Student: The target is the UPF0102 protein KC503_33610 from Myxococcia, and the site spans a helix, neighbouring strands and a loop. The binder is a nanobody, numbered sequentially rather than by an antibody scheme.

Target: MPADGPSTHERGRRGEQIAVDLLRQSGYRIVERNYRWAGGEIDIIAAEGDTLCFVEVRTRQDDERGDPLETVSAHKQRQIVRAARLYLADHDVGDSYVRFDVVGIVYEPEPRAVLIRGAFDAPSNW

Starting nanobody: QVQLQESGGGLVQPGGSLRLSCAASGTNLDLGNIGWYRQAPGKERELVASIISDVFLLYAESVEGRFTISRDNVKNTLYLQMNSLKPEDTAMYYCRDFSSGSWGQGTQVTVSS

The two are predicted to dock like this:
């Protein structure tokens, strides 16, 4: 039963790859994966046209208390925004617009993936 | 080497239903990364629904709950069941095999009162 599926670590890697495939099918170009900094991390950085997207991947499995499409917590949003700010300081992105997207991966009751463009905004003075 | 042929389009009233089919043929077919796209006049082609990594289903937000993607691996056919159709769903519908990058010729869906 629980031992028949892939490990939690392996399912996390699968979720990220599913998100990459979803983004590519949706017309995004993958720029970087697993960007890490002392103050935070970004799962996927991708471009959709003129927009640079910082993408959080959320994997929901058998979560009876939470909606897999639930809003990213304020704490996690701040971590993502911090990491994005550092990325932008270290990279010349020209005149790109910036957006924060979410990809949700749901295993039960049936496997599905969800893309939410503009899932949250950076603070006004970021 | 992959050929895709869509069928099942037509004229339907708002609230109606249609089922699209995409017959796939060719060498090395893999219906595990295949989907439906649409293009309305004057707009870019957009993803409607797809199968990802053989098991995961993706739906555009605008069709969630109304459209259902499915496939028949014996017949090498992809389906799109479209319910509760709206005028905004009017478009040319294409199937795409993501592995080969091949597109079908398209089938027109028109939702008009």
């Amino acid at each position: 039963m629980p031992a028949d599926g892939p490990s939690t670590h392996e399912r996390g890697r699968r979720g990220e790859q599913i998100a990459v495939d979803l983004l590519r099918q949706s017309g995004y170009r993958i720029v970087e994966r697993n960007y890490r900094w002392a103050g935070g991390e970004i799962d996927i950085i991708a471009a959709e046209g003129d927009t640079l997207c910082f993408v959080e991947v959320r994997t929901r499995q058998d979560d009876e208390r939470g909606d897999p499409l639930e809003t990213v917590s304020a704490h996690k949003q701040r971590q993502i925004v911090r990491a994005a700010r550092l990325y932008l300081a270290d990279h010349d992105v020209g005149d790109s617009y910036v957006r924060f997207d979410v990809v949700g991966i749901v295993y039960e009751p049936e496997p599905r993936a969800v893309l939410i463009r503009g899932a949250f905004d950076a603070p006004s003075n970021w | 080497q992959v050929q895709l042929q869509e069928s099942g389009g037509g004229l339907v009233q708002p609230g109606g239903s249609l089922r699209l089919s995409c017959a796939a043929s060719g060498t090395n077919l893999d219906l595990g990364n295949i989907g439906w796209y649409r293009q309305a006049p004057g707009k870019e082609r957009e993803l409607v629904a797809s199968i990802i990594s053989d098991v995961f289903l993706l739906y555009a937000e605008s069709v969630e709950g109304r459209f259902t993607i499915s496939r028949d691996n014996v017949k090498n056919t992809l389906y799109l069941q479209m319910n509760s159709l709206k005028p905004e769903d009017t478009a040319m519908y294409y199937c795409r095999d993501f592995s080969s990058g091949s597109w079908g010729q398209g089938t027109q869906v028109t939702v008009s009162s």

Tutor: Every structure and binding effect here is inferred by computation, not measured. At the start, the nanobody's CDR2 loop makes most of the contacts, while its framework residues Tyr37 and Leu47 and its CDR3 residue Phe98 gather around target Gln25.

Student: Tyrosine in place of the binder's Phe56 would impair recognition of the target. True?

Tutor: True, predicted recognition is impaired. This CDR2 ring lies against target Ile18, Ile105, Tyr107, Pro111 and Arg112. Tyrosine keeps all those neighbours, so the contacts don't explain the loss. Its hydroxyl may be costly to bury in such a nonpolar patch.

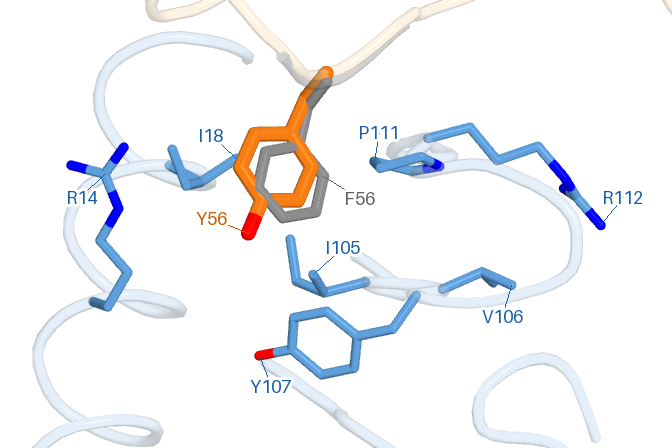
Tyrosine (orange) in place of binder Phe56 (gray), with target residues in blue, including Ile18, Ile105 and Tyr107. These views use one predicted model apiece and draw its polar contacts as dashes; the text counts only contacts that most of the models share.

Student: Gain, loss or no change from leucine in place of Phe98?

Tutor: A predicted loss. The CDR3 ring rests on Arg24 and Gln25 of the target helix, and the leucine design cannot be placed reliably. A broad, flat ring probably covers those long side chains better.

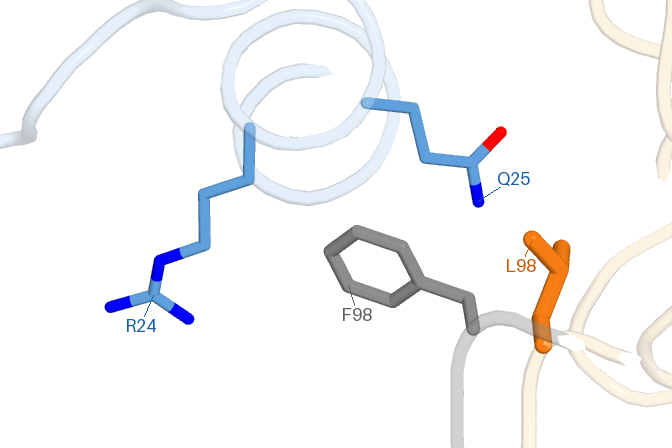
Leucine in place of Phe98, beside target Arg24 and Gln25.

Student: Are valine in place of Phe56 and asparagine in place of Phe98 bad news for binding?

Tutor: Yes, modelled binding suffers greatly. The rings that meet target Ile18 and Gln25 both go, and no dependable complex emerges. Lost nonpolar surface is a likely cause, though the blame can't be divided between the changes.

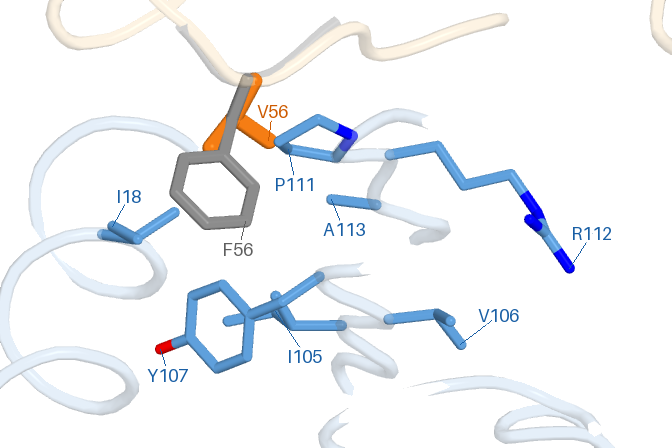
Valine in place of Phe56, among target Ile18, Ile105, Tyr107 and Pro111.

Student: Arginine in place of Tyr59 would weaken recognition. True?

Tutor: True, and severely, by prediction. This CDR2 tyrosine only grazes target Ala113, yet with arginine the binding arrangement becomes uncertain. So slight a contact doesn't explain that; perhaps the ring supports the nanobody's own structure.

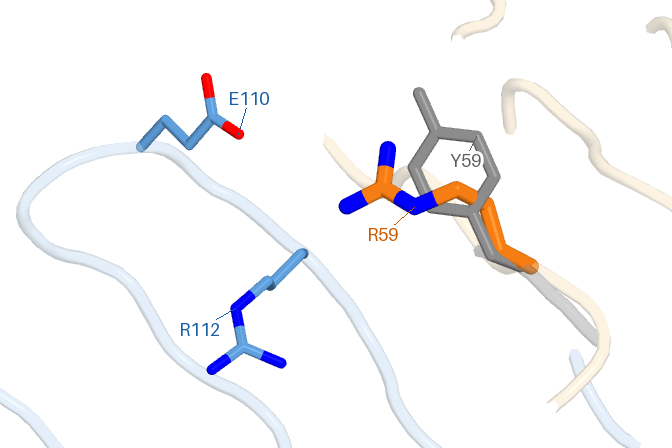
Arginine in place of Tyr59, overlaid on the parent's pose near target Glu110 and Arg112.

Student: Gain, loss or no change from aspartate in place of Phe56?

Tutor: A large computed loss, with no trustworthy placement. Where the ring sits among target Ile18, Ile105 and Pro111, a short, charged side chain would presumably leave a gap and give up water for little return.

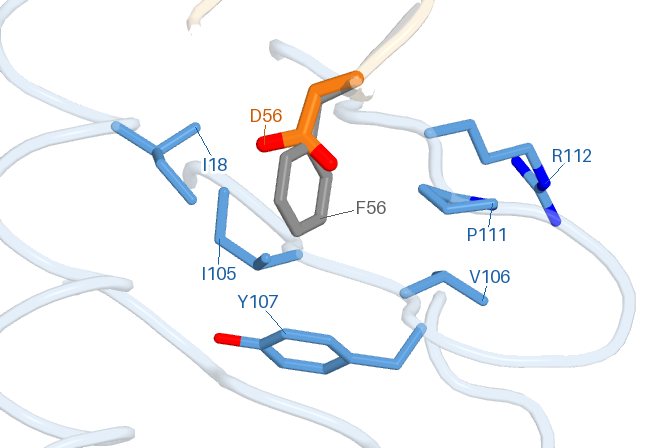
Aspartate in place of Phe56, overlaid on the parent's pose among target Ile18, Ile105 and Pro111.

Student: Frankly, is serine in place of Asn33 bad news?

Tutor: Yes, expected binding suffers. In CDR1, asparagine just brushes target Gln25, whereas serine hydrogen bonds to target Asp21. But binder Leu57 loses its backbone bonds to target Pro111 and Ala113, and binder Ile52 trades target Leu22 for Ile18 and Gln25. The new bond apparently fails to repay the lost backbone pairing.

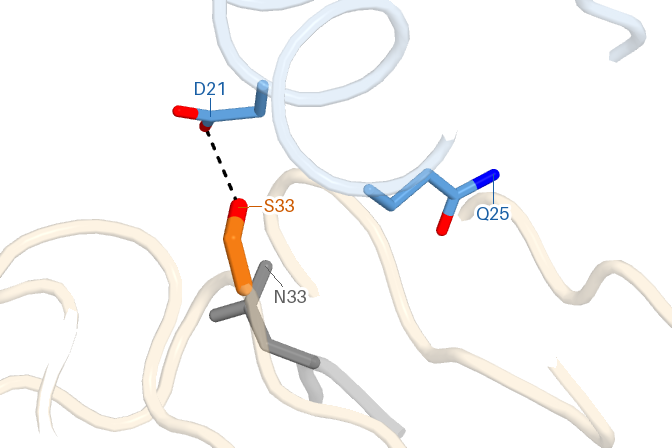
Serine in place of Asn33, near target Asp21 and Gln25.

Student: Threonine in place of Leu57 would impair recognition. True?

Tutor: Not true; recognition is predicted to improve, and this design becomes the parent. The CDR2 backbone here still pairs with target Pro111 and Ala113, and binder Asn33 gains a hydrogen bond to target Gln25. Threonine branches close to the backbone and favors an extended strand, which may steady the pairing.

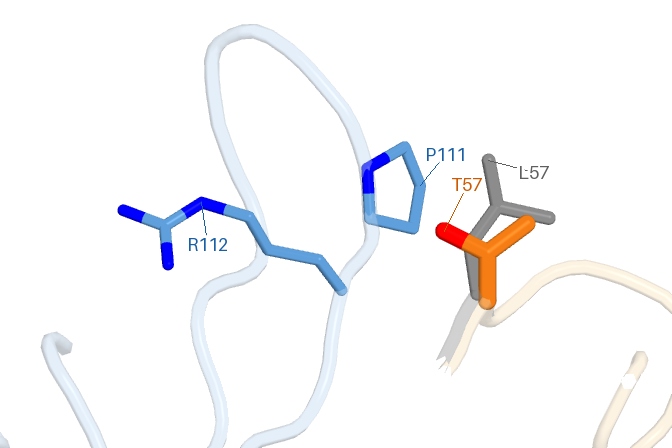
Threonine in place of Leu57, beside target Pro111 and Arg112.

Student: Gain, loss or no change from asparagine in place of Thr57 with valine in place of Phe98?

Tutor: A heavy predicted loss. The parent pairs with target Pro111 and Ala113 and lays a ring on target Gln25, but this design finds no convincing fit. Asparagine's weaker strand preference and valine's smaller surface could both contribute.

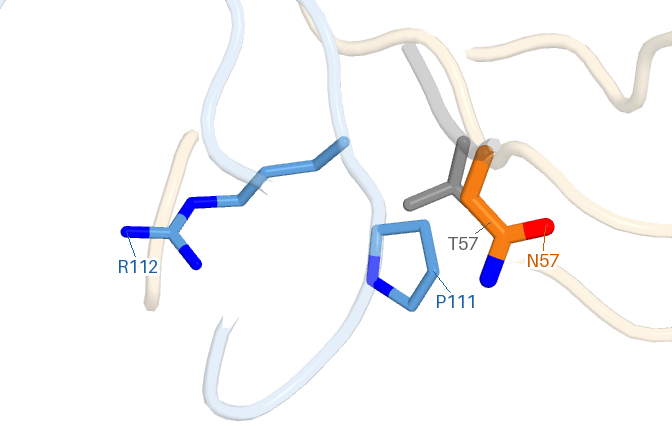
Asparagine in place of Thr57, beside target Pro111 and Arg112.

Student: Is glycine in place of Val55 bad news for binding?

Tutor: Yes, computed binding falls sharply. This CDR2 valine leans on target Pro111, which glycine hardly reaches. The nanobody shifts, and although its Asp54 gains a salt bridge to target Arg14, its Asn33 lets go of target Gln25 and its Ile52 leaves target Leu22. A more flexible loop may permit that slip.

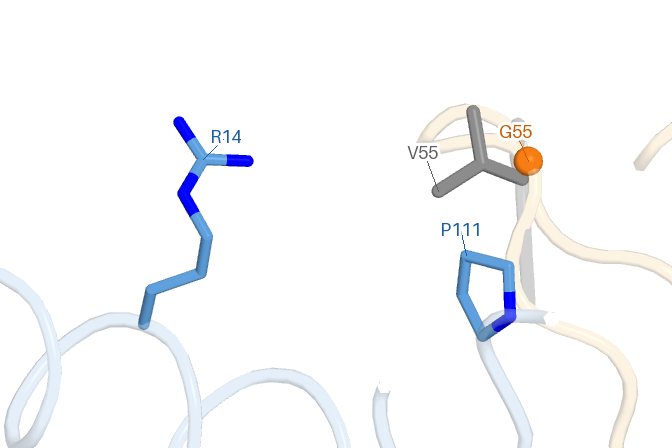
Glycine in place of Val55, near target Arg14 and Pro111.

Student: Tyrosine in place of Asn33 would harm recognition. True?

Tutor: True, the predicted harm is large. The parent's asparagine hydrogen bonds to target Gln25, while the tyrosine design has no clear docking position. The ring is probably too bulky for the crowd around that glutamine.

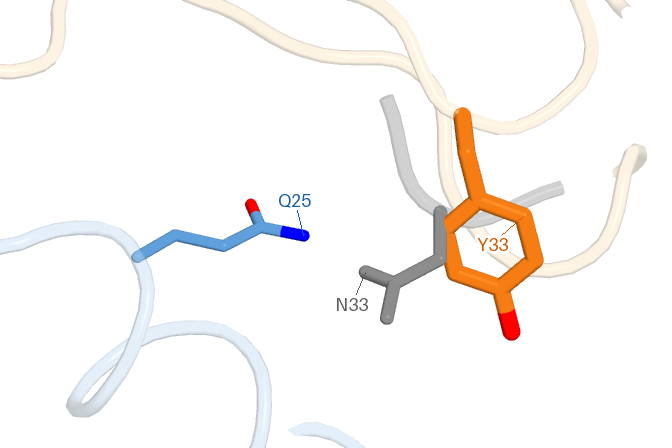
Tyrosine in place of Asn33, next to target Gln25.

Student: Gain, loss or no change from tryptophan in place of Thr57?

Tutor: A steep loss in modelled binding. Threonine holds target Pro111 and Ala113 through its backbone, and with tryptophan the complex is too uncertain to read. A big ring may keep the two backbones from lining up.

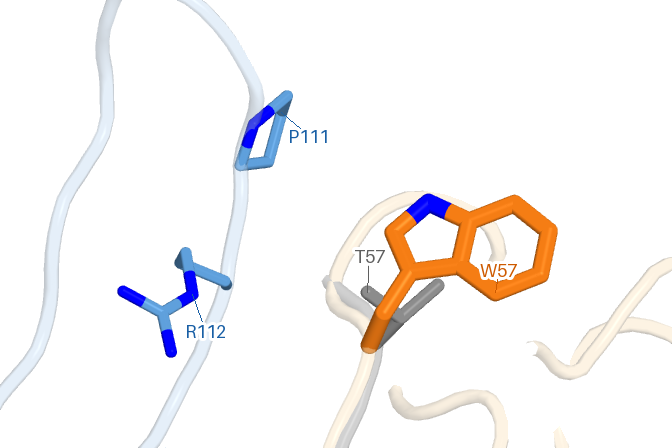
Tryptophan in place of Thr57, beside target Pro111 and Arg112.

Student: Honestly, is threonine in place of Val55 bad news?

Tutor: Yes, predicted binding suffers badly. Contact with target Pro111 fades, despite a new hydrogen bond from binder Thr57 to that proline's backbone and a salt bridge from binder Glu64 to target Arg112. Threonine has valine's shape with a hydroxyl replacing a methyl, so nonpolar contact seems to matter in this parent.

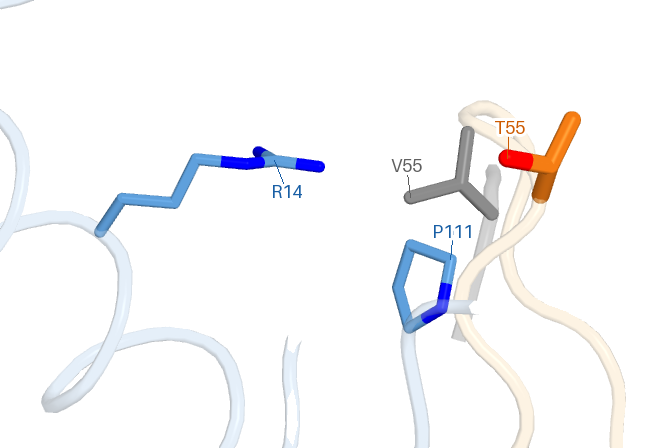
Threonine in place of Val55, near target Arg14 and Pro111.

Student: Arginine in place of Ser50 with aspartate in place of Ser53 would impair recognition. True?

Tutor: True, computed recognition is far poorer, and no reliable arrangement appears. In the parent's CDR2, Ser50 hydrogen bonds to target Gln25, and Ser53 skims target Arg14, Ile18 and Asp21. Arginine could crowd the glutamine and aspartate could repel Asp21, but neither change is seen alone.

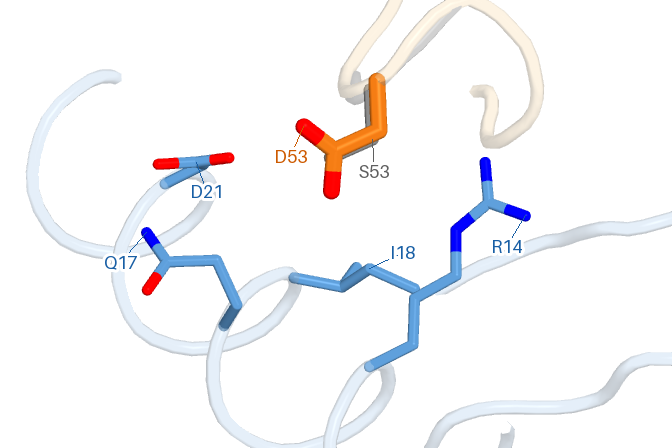
Aspartate in place of Ser53, overlaid on the parent's pose near target Arg14, Ile18 and Asp21.

Student: Gain, loss or no change from leucine in place of Asn33?

Tutor: A major predicted loss, leaving the nanobody's position in doubt. Leucine is about asparagine's size, but its side chain cannot hydrogen bond to target Gln25. That suggests polarity matters here as well as fit.

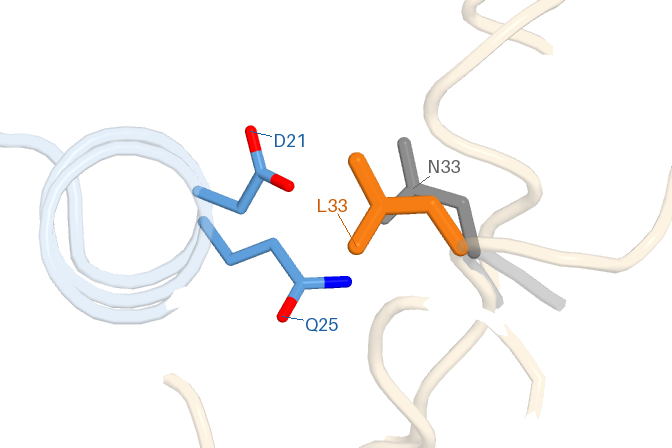
Leucine in place of Asn33, near target Asp21 and Gln25.

Student: Are serine in place of Thr57 and tryptophan in place of Phe98 bad news?

Tutor: Yes, expected binding drops a long way. Serine keeps the backbone pairing, tryptophan adds a hydrogen bond to target Gln25, and binder Tyr59 and Glu61 gain contacts. However, binder Asn33 loses target Gln25 and binder Ile52 loses target Leu22. Those losses may outweigh the additions, though neither change can be singled out.

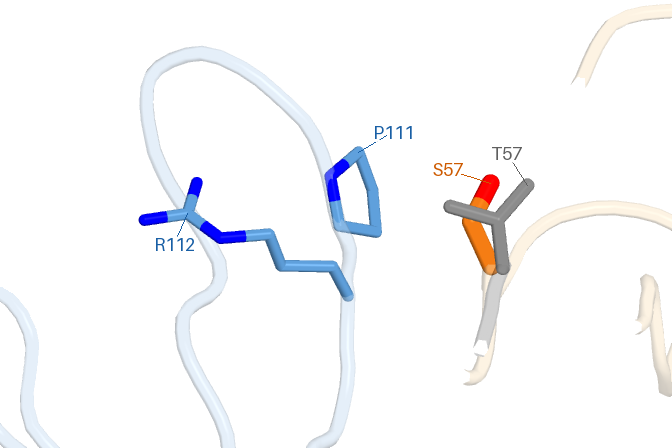
Serine in place of Thr57, beside target Pro111 and Arg112.

Student: Glycine in place of Val55 with phenylalanine in place of Leu58 would impair recognition. True?

Tutor: Not true; predicted recognition improves, and both changes pass into the new parent. In CDR2, Leu58 touches target Leu22 and Val114, while phenylalanine keeps only Leu22, and glycine scarcely meets target Pro111. Those contacts don't explain the gain. Since glycine alone does far worse on the same parent, phenylalanine makes the difference in this pair, perhaps by seating the loop more firmly on the helix.

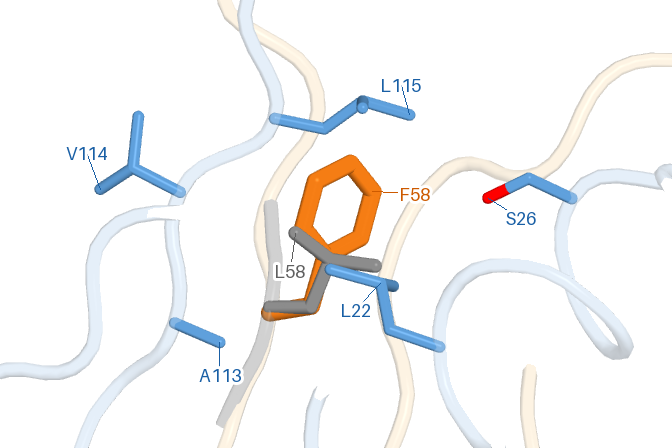
Phenylalanine in place of Leu58, near target Leu22, Ser26 and Val114.

Student: Gain, loss or no change from phenylalanine in place of Leu29 with leucine in place of Ile52?

Tutor: A large modelled loss. Position 29 in CDR1 makes no lasting target contact either way. Ile52 in CDR2 nestles against target Ile18, Asp21 and Leu22, whereas leucine merely brushes Ile18 and Gln25. Poorer packing on the helix is plausible, but an indirect effect of Phe29 remains possible.

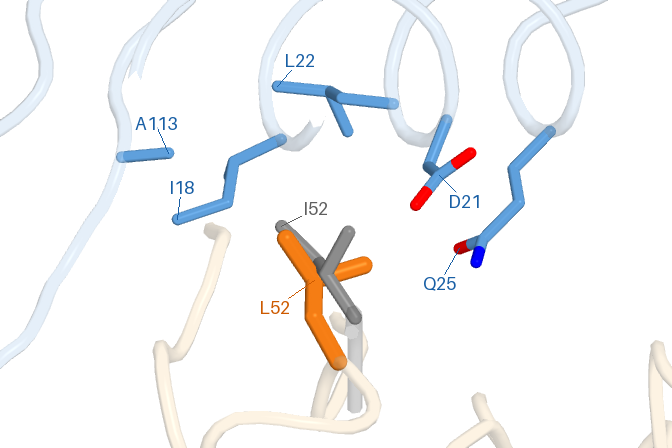
Leucine in place of Ile52, facing target Ile18, Asp21, Leu22 and Gln25.

Student: Is lysine in place of Ser53 bad news for binding?

Tutor: Yes, binding is predicted to be much weaker. Serine hydrogen bonds to target Asp21, and the lysine design settles on no credible placement. Although its charge complements aspartate, lysine is probably too long for the space.

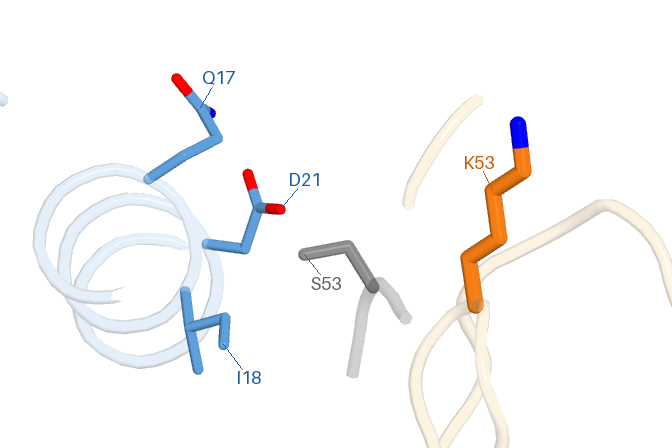
Lysine in place of Ser53, overlaid on the parent's pose near target Gln17, Ile18 and Asp21.

Student: Tyrosines in place of both Asn33 and Ser53 would impair recognition. True?

Tutor: True, computed recognition is greatly impaired, and the bound geometry is unresolved. The parent's small side chains hydrogen bond to target Gln25 and Asp21, respectively, and rings likely crowd the helix. Tyr33 alone is already damaging in an earlier parent, so Tyr53's share is unknown.

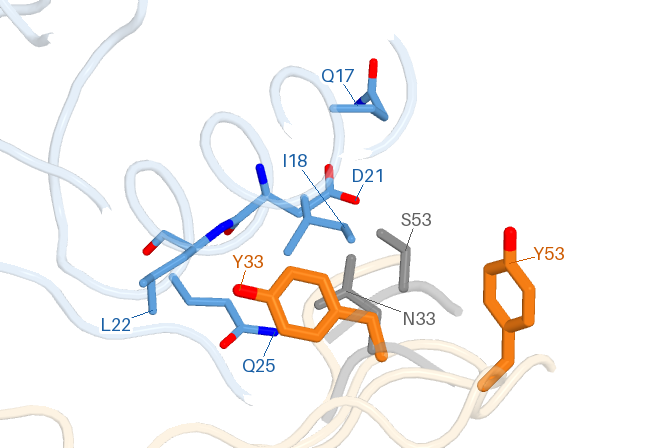
Tyrosines in place of Asn33 and Ser53, overlaid on the parent's pose near target Ile18, Asp21 and Gln25.

Student: Which design is best overall?

Tutor: The one with glycine in place of Val55, threonine in place of Leu57 and phenylalanine in place of Leu58. Its predicted binding is far better than the starting nanobody's, and its interface is modelled with confidence.

Final nanobody: QVQLQESGGGLVQPGGSLRLSCAASGTNLDLGNIGWYRQAPGKERELVASIISDGFTFYAESVEGRFTISRDNVKNTLYLQMNSLKPEDTAMYYCRDFSSGSWGQGTQVTVSS

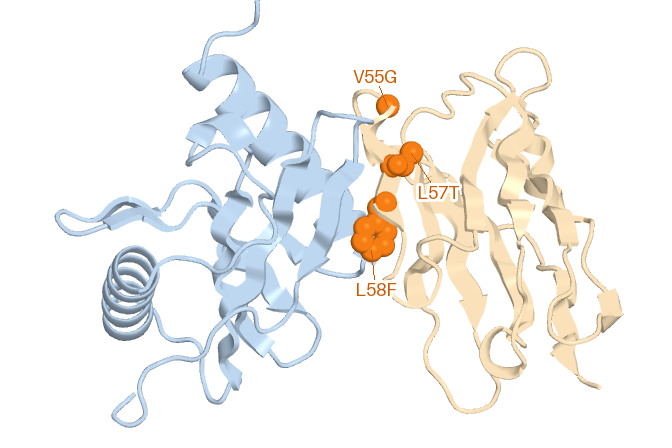
The whole final complex, with the target pale blue, the binder pale orange and the side chains that differ from the start as orange spheres.

Student: What does this target want from a binder?

Tutor: The predictions favor well-fitted nonpolar side chains in CDR2: Phe56 in the patch formed by target Ile18, Ile105, Tyr107 and Pro111, Ile52 against the helix, and Phe58 on target Leu22. They also favor a compact, strand-forming threonine at binder position 57, where the backbone pairs with target Pro111 and Ala113.

Along the helix, they favor small polar partners, with binder Asn33 and Ser50 bonding to target Gln25 and binder Ser53 to target Asp21. The binder's Tyr37, Leu47 and Phe98 close in around that glutamine.

They argue against polarity at binder position 56, long or bulky side chains at 33, 53 and 57, a smaller residue at 98, and arginine at 59. At 55, they disfavor threonine and accept glycine only alongside Phe58. Avoid buying a new hydrogen bond or salt bridge at the cost of the existing packing and backbone pairing.